Student: Which surface does this minibinder cover on YajD, a putative HNH nuclease from Lactobacillales?

Target: MEEADKNRHDKYMAQRYNKQTRNRNETKQEQTSFYRTKQWVELRKVVLNRDSYLCQYCAAQGRVTPAKVVDHIVPIEYDVDRKADVENLAIICGRCHSKKTAWEQSYYGTGTQQTKHSVPEIKSVAAIAKLIEK

Starting binder: QFSERELKEMRSYRKNNFEGLEELLKKYKEQGNEDFAELAQKAMDRVDRKTEAVEEMFEALAQ

Predicted structure:
């Protein structure tokens, strides 16, 4: 795992989290600092070991792809209460991450300041992997 | 593409995920961090051993 890429990704996730949640609640500063917390750092270590530095969405598609990004299965923008839920975390590669983000914007309405959609949470990596497969 | 530091981190966990989680569990217990000790233990309970193909991939990345 390259430190510069990890640091840039963590800063990006913190900035994206700040931007997307800032308009929804009074605790935005606490939520935007989450990715800098010891809690997040340790959760990430547990997940990297659990998922073997392999993209879990590629694994569900039958592929072996090394990866180092720990992503929320259900985006925090849609369900902030699951931000520290280890069962809501999975390793994802860059290609799957881009596809998942696009799918999330369509399905949940994330990535905007608009009201999120009222839809069921899709909590399964395997289900999402099929939805983003092309 | 992975840096040399990232490859060293991967090699420390390449045998299987279980050994890395055991080290985390020991650390959390020594620190008295019961919440993270439980998370590490649950992760250990769910870890599958790596397939041969995955092990070959880590070896190739280490070169």
């Amino acid at each position: 795992m390259e430190e510069a890429d990890k640091n840039r990704h963590d800063k990006y996730m913190a900035q994206r989290y700040n931007k997307q949640t800032r308009n929804r609640n009074e605790t935005k500063q606490e939520q935007t600092s989450f990715y800098r917390t010891k809690q997040w750092v340790e959760l990430r270590k547990v997940v990297l070991n659990r998922d073997s530095y392999l993209c879990q969405y590629c694994a569900a598609q039958g592929r072996v792809t090394p990866a180092k990004v720990v992503d929320h299965i259900v985006p925090i923008e849609y369900d902030v209460d699951r931000k520290a839920d280890v069962e809501n975390l999975a390793i994802i590669c860059g290609r799957c991450h881009s596809k998942k983000t696009a799918w999330e914007q369509s399905y949940y309405g994330t990535g905007t300041q608009q009201t999120k959609h009222s839809v069921p949470e899709i909590k399964s990596v395997a289900a999402i992997a099929k939805l983003i497969e092309k | 593409q992975f840096s040399e530091r990232e490859l060293k981190e991967m090699r420390s966990y390449r045998k299987n995920n279980f050994e890395g989680l055991e080290e985390l569990l020991k650390k959390y217990k020594e620190q008295g961090n019961e919440d993270f000790a439980e998370l590490a233990q649950k992760a250990m309970d769910r870890v599958d051993r790596k397939t041969e193909a995955v092990e070959e991939m880590f070896e190739a990345l280490a070169q």

Tutor: Its two helices cover the target's helical face from Q39 to R50, plus loops around Y53, V64 and E87. All structures and binding changes here are computed predictions, not laboratory measurements.

Student: Taking the start as the current lead, what does N to Y at binder position 17 do?

Tutor: It comes out behind in the prediction. N17, in the first helix, hydrogen-bonds to the target's S52 and N49 backbone. The mutant has no reliable pose, but a ring may be too bulky there.

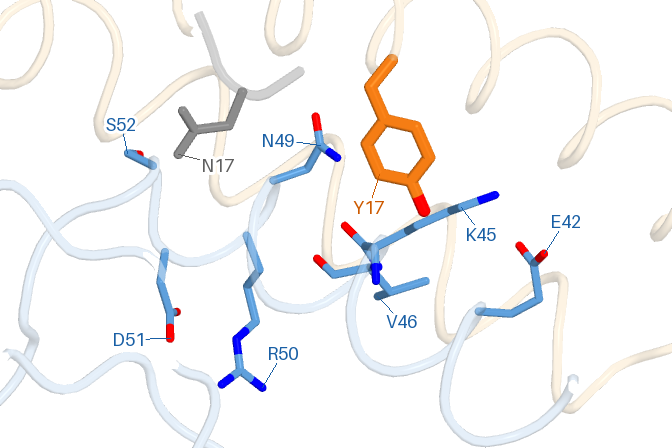
N to Y at position 17, overlaid on the earlier pose near target N49 and S52, with the old side chain gray, the new orange and target residues blue. Throughout, dashed lines are the polar contacts of just the one model drawn; the discussion ignores those that don't recur across predictions.

Student: And Y to I at position 13, with F to R at position 36?

Tutor: The predicted effect is negative. The lead's Y13 rests against target N49 and Y53, and its second-helix F36 against Q39, E42 and L43. Losing either ring could explain why the mutant finds no clear placement.

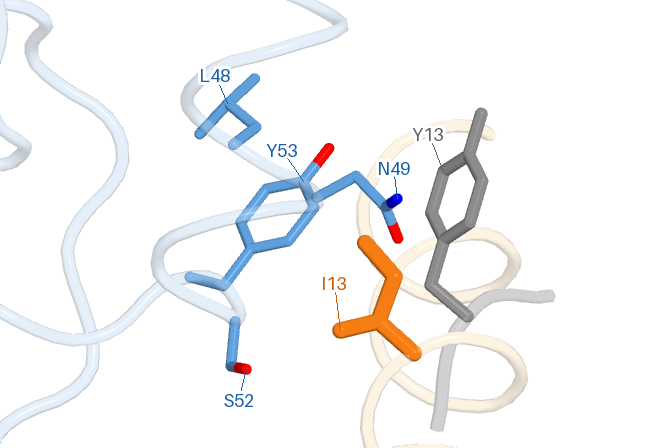
Y to I at position 13, near target N49 and Y53.

Student: What about L to W at position 24 and R to N at position 46?

Tutor: The pair is predicted to impair binding, and its pose is uncertain. Binder L24 lies against target K45 and V46, while binder R46 forms a salt bridge with E87. Tryptophan may crowd the first site, and neutral asparagine cannot supply that charge pairing.

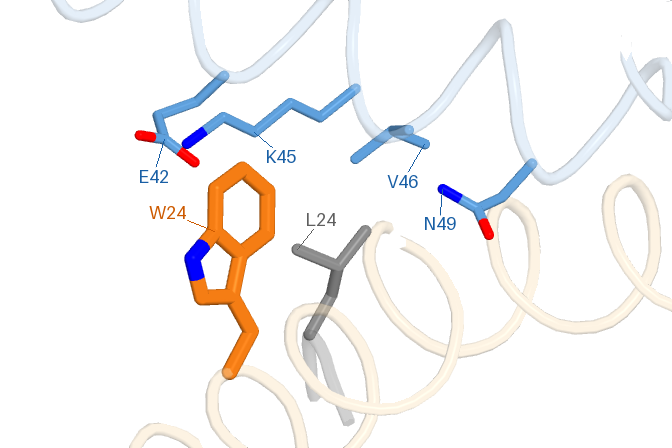
L to W at position 24, near target K45 and V46.

Student: L to F at position 21, with L to I at position 61?

Tutor: This mutant also falls behind in the prediction. The lead's L21 meets target V46 and N49, and its L61 meets P66. Both replacements stay hydrophobic, so shape may matter, though there is no dependable pose to check.

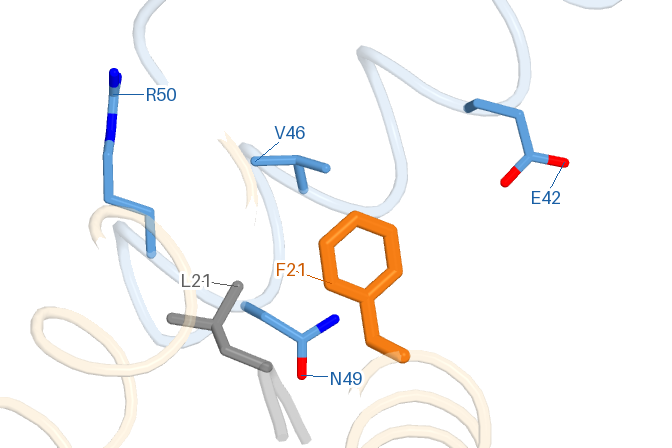
L to F at position 21, near target V46 and N49.

Student: How does R to P at position 46 fare?

Tutor: Its predicted effect is negative, with no settled pose. Proline cannot keep arginine's salt bridge to target E87, and it may distort the second helix because it lacks a backbone amide hydrogen.

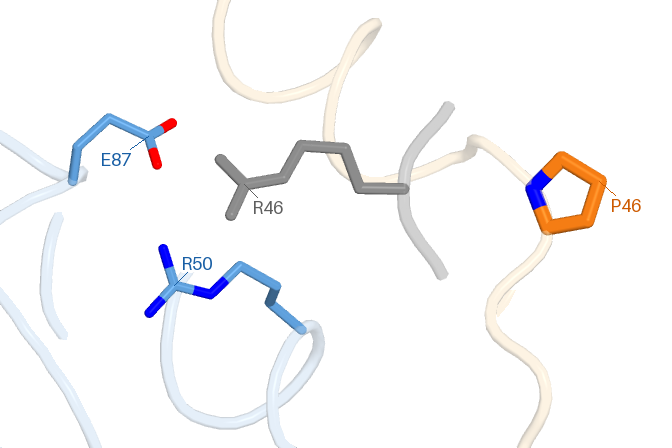
R to P at position 46, near target R50 and E87.

Student: And Y to R at position 13?

Tutor: It comes out far ahead in the prediction and becomes the current lead. Where tyrosine lies against target N49 and Y53, arginine hydrogen-bonds to the S52 backbone and leans on L54. A long, flexible hydrogen-bond donor seems to suit this loop. The binder also shifts: its F2 leaves target P66 and K68 for G62, R63 and V64, and its E6 loses a salt bridge with K68.

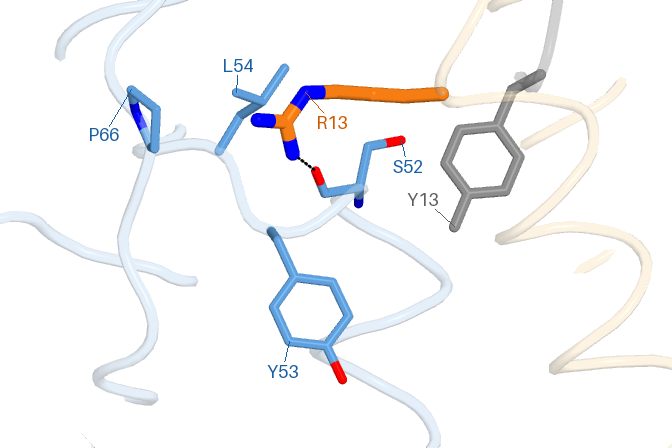
Y to R at position 13, near target S52, Y53 and L54.

Student: What does Y to I at position 28 do?

Tutor: It is predicted to impair binding greatly, and no clear pose emerges. Y28, in the first helix, both contacts and hydrogen-bonds to target E42. Isoleucine has neither the reach nor the hydroxyl, which probably explains the loss.

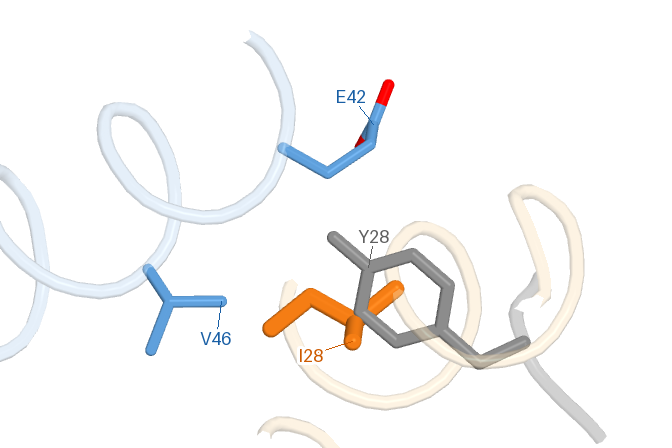
Y to I at position 28, near target E42 and V46.

Student: L to E at position 21, plus V to I at position 47?

Tutor: That lands far behind in the prediction. In the current lead, L21 touches target N49, and V47 touches target R50. Partly burying a charge or adding bulk could each hurt, but the mutant's placement is too uncertain to tell.

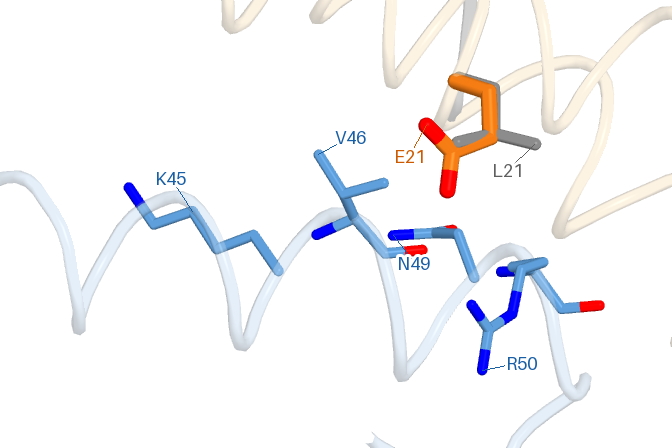
L to E at position 21, near target V46 and N49.

Student: How about N to Q at position 17 with A to E at position 43?

Tutor: The predicted effect is strongly negative, without a trustworthy pose. The longer glutamine may miss N17's hydrogen bond to target S52. Binder A43 sits against target R50, where glutamate might lack room despite its complementary charge.

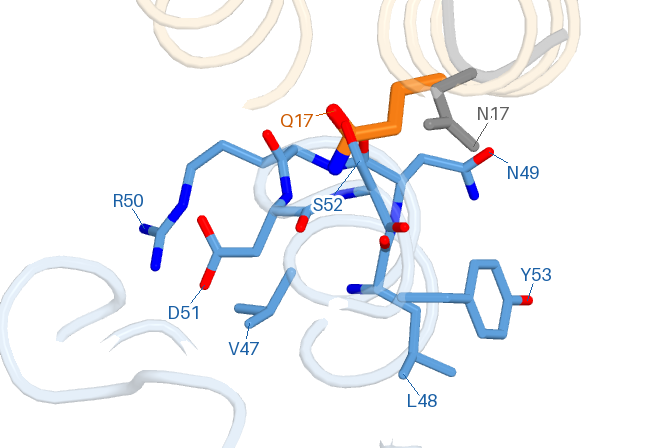
N to Q at position 17, near target N49 and S52.

Student: And R to P at position 13, with L to K at position 21?

Tutor: Together they are predicted to impair binding severely, leaving the pose unresolved. Proline removes arginine's contacts with target S52 and L54 and may bend the first helix. Lysine puts a charge where leucine meets target N49. Either could be responsible.

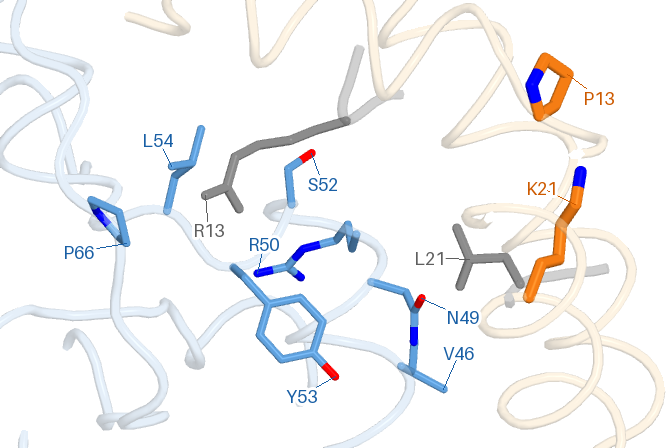
R to P at position 13 and L to K at position 21, near target N49, S52 and L54.

Student: What happens with K to L at position 27?

Tutor: The mutant comes out far behind in the prediction and cannot be placed reliably. Binder K27 forms a salt bridge with target E42 while lying near the positive K45. Leucine removes both attraction and repulsion, so the attraction apparently matters more.

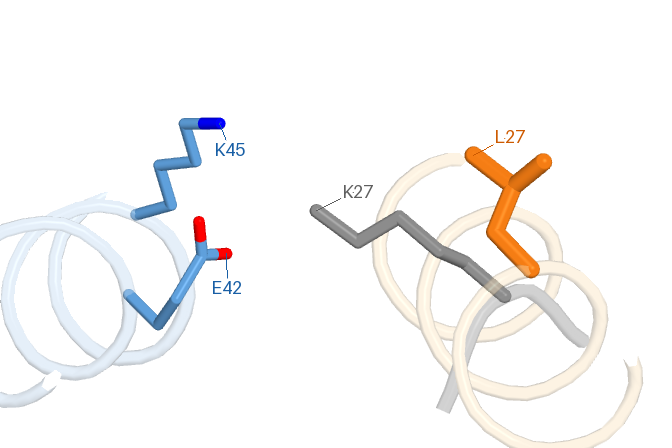
K to L at position 27, near target E42 and K45.

Student: E to L at position 6, together with V to E at position 47?

Tutor: The predicted effect is large and negative. The lead's E6 touches target V64, and its V47 touches R50. Leucine beside valine and glutamate beside arginine both sound reasonable, so with no firm pose, the contacts don't explain this result.

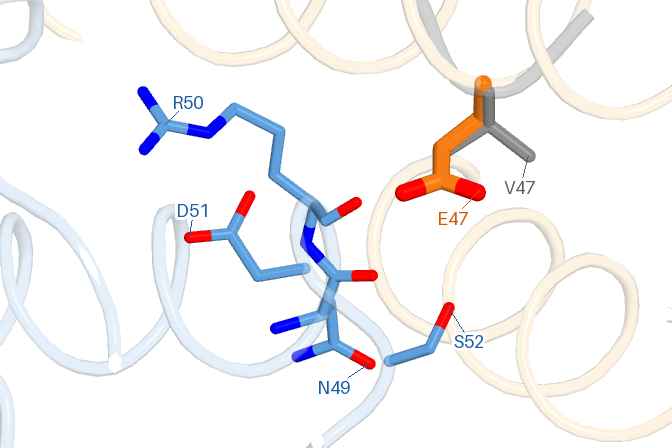
V to E at position 47, near target R50 and D51.

Student: What about E to K at position 6 and F to W at position 36?

Tutor: They are predicted to impair binding sharply. The binder sits differently: its K6 has no lasting contact to replace the one with target V64, and its W36 only grazes P66, away from phenylalanine's site on Q39, E42 and L43. The larger ring may not fit, though the charge reversal could contribute.

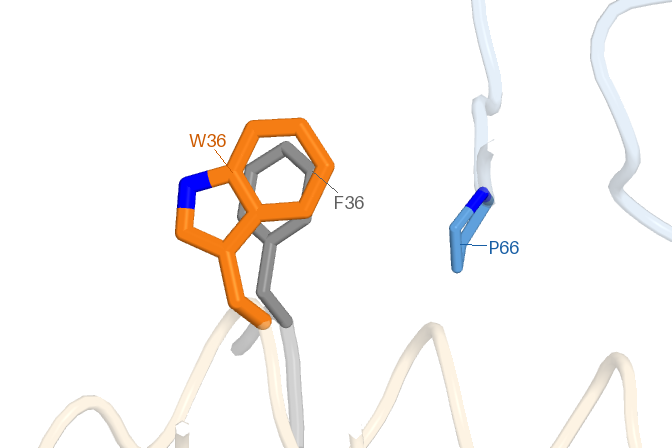
F to W at position 36, near target P66.

Student: And R to V at position 13?

Tutor: It drops far behind in the prediction, with no convincing pose. Valine's short side chain cannot hydrogen-bond to the target's S52 backbone and may not reach L54, supporting the idea that this position needs length and a donor.

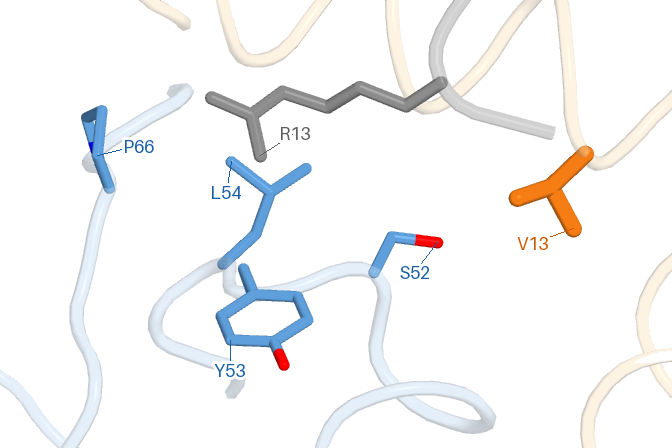
R to V at position 13, near target S52 and L54.

Student: How does D to Y at position 35 do?

Tutor: The predicted effect is positive, so Y35 joins R13 in the current lead. Aspartate at this second-helix position has no consistent target contact, and tyrosine merely brushes target A84. So light a touch hardly explains the gain.

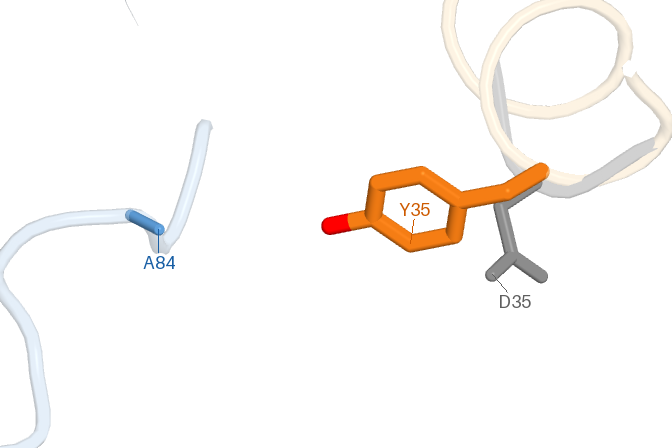
D to Y at position 35, near target A84.

Student: F to Y at position 2, with K to H at position 27?

Tutor: That mutant is far behind in the prediction, its placement unclear. The lead's F2, in a terminal loop, nestles against target A59, G62, R63 and V64, where a hydroxyl may fit poorly. Histidine, shorter and mostly neutral, probably loses lysine's salt bridge to target E42.

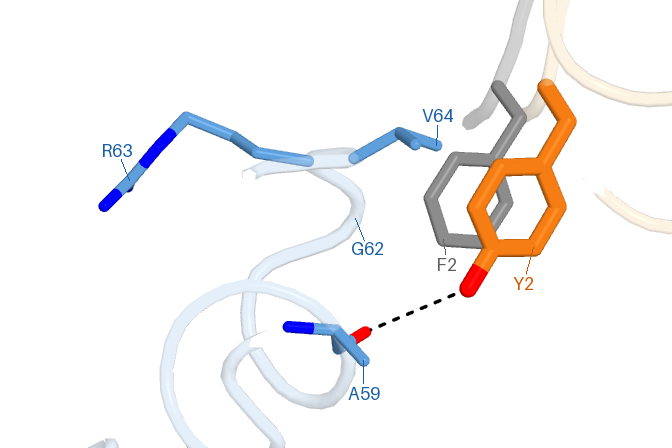
F to Y at position 2, near target A59, G62, R63 and V64.

Student: What about R to L at position 14 and N to G at position 17?

Tutor: They are predicted to improve binding greatly, and both enter the current lead. Position 14 only skims target S52 before and after, while G17 gives up asparagine's hydrogen bond to S52 and scarcely reaches N49. Elsewhere, binder R13 gains a hydrogen bond to the target's Y53 backbone and contact with P66, and binder F2 loses A59. Less bulk may let R13 settle closer, but neither substitution can take the credit alone.

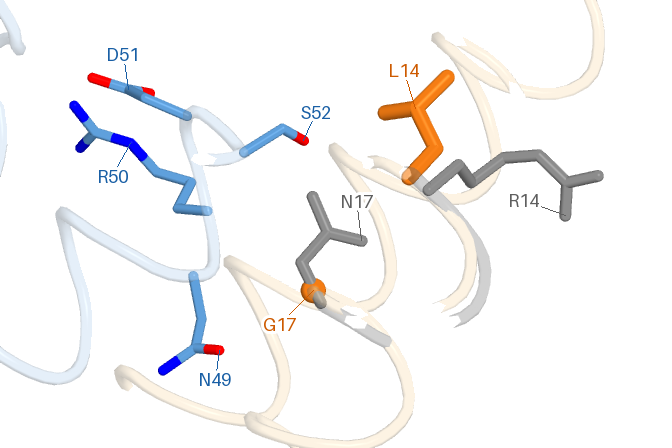
R to L at position 14 and N to G at position 17, near target N49 and S52.

Student: And G to Q at position 17, with N to R at position 33?

Tutor: The predicted effect is strongly negative, and the pose is undetermined. Glutamine restores bulk near target N49, which may obstruct a close fit. Binder N33 lies in a loop with no stable target contact, though its substitution could still matter.

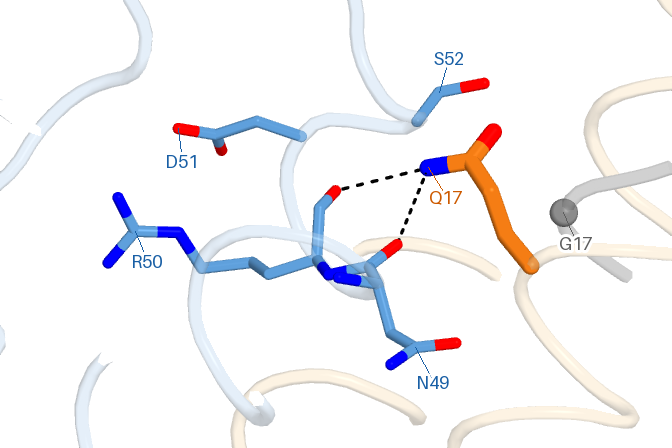
G to Q at position 17, near target N49 and S52.

Student: Which design ranks highest overall?

Tutor: The one carrying R13, L14, G17 and Y35, which is far ahead of the start in the prediction and has a confidently modelled interface.

Its sequence: QFSERELKEMRSRLKNGFEGLEELLKKYKEQGNEYFAELAQKAMDRVDRKTEAVEEMFEALAQ

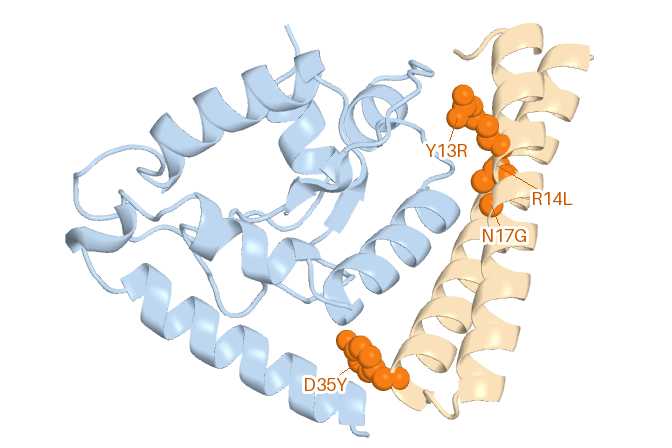
The whole final complex, with the target pale blue, the binder pale orange and side chains that differ from the start as orange spheres.

Student: So what does this target want from a binder?

Tutor: The predictions favor arginine at binder position 13, reaching the target's S52 and Y53 backbone, along with glycine at 17 paired with leucine at 14, and tyrosine at 35. Around target E42, they favor a positive charge at 27 and a hydrogen-bonding ring at 28.

The modelled interface also rests on hydrophobic side chains: binder F2 on the target's G62 to V64 loop, and binder L21, L24 and F36 along its helix. Binder A43 and V47 meet target R50, while binder R46 pairs with D51 and E87.

The predictions argue against short side chains at 13, bulk at 17, prolines in the helices and losing either polar partner of target E42. Charged or larger residues at the hydrophobic sites also look unfavorable, though that evidence comes from paired substitutions.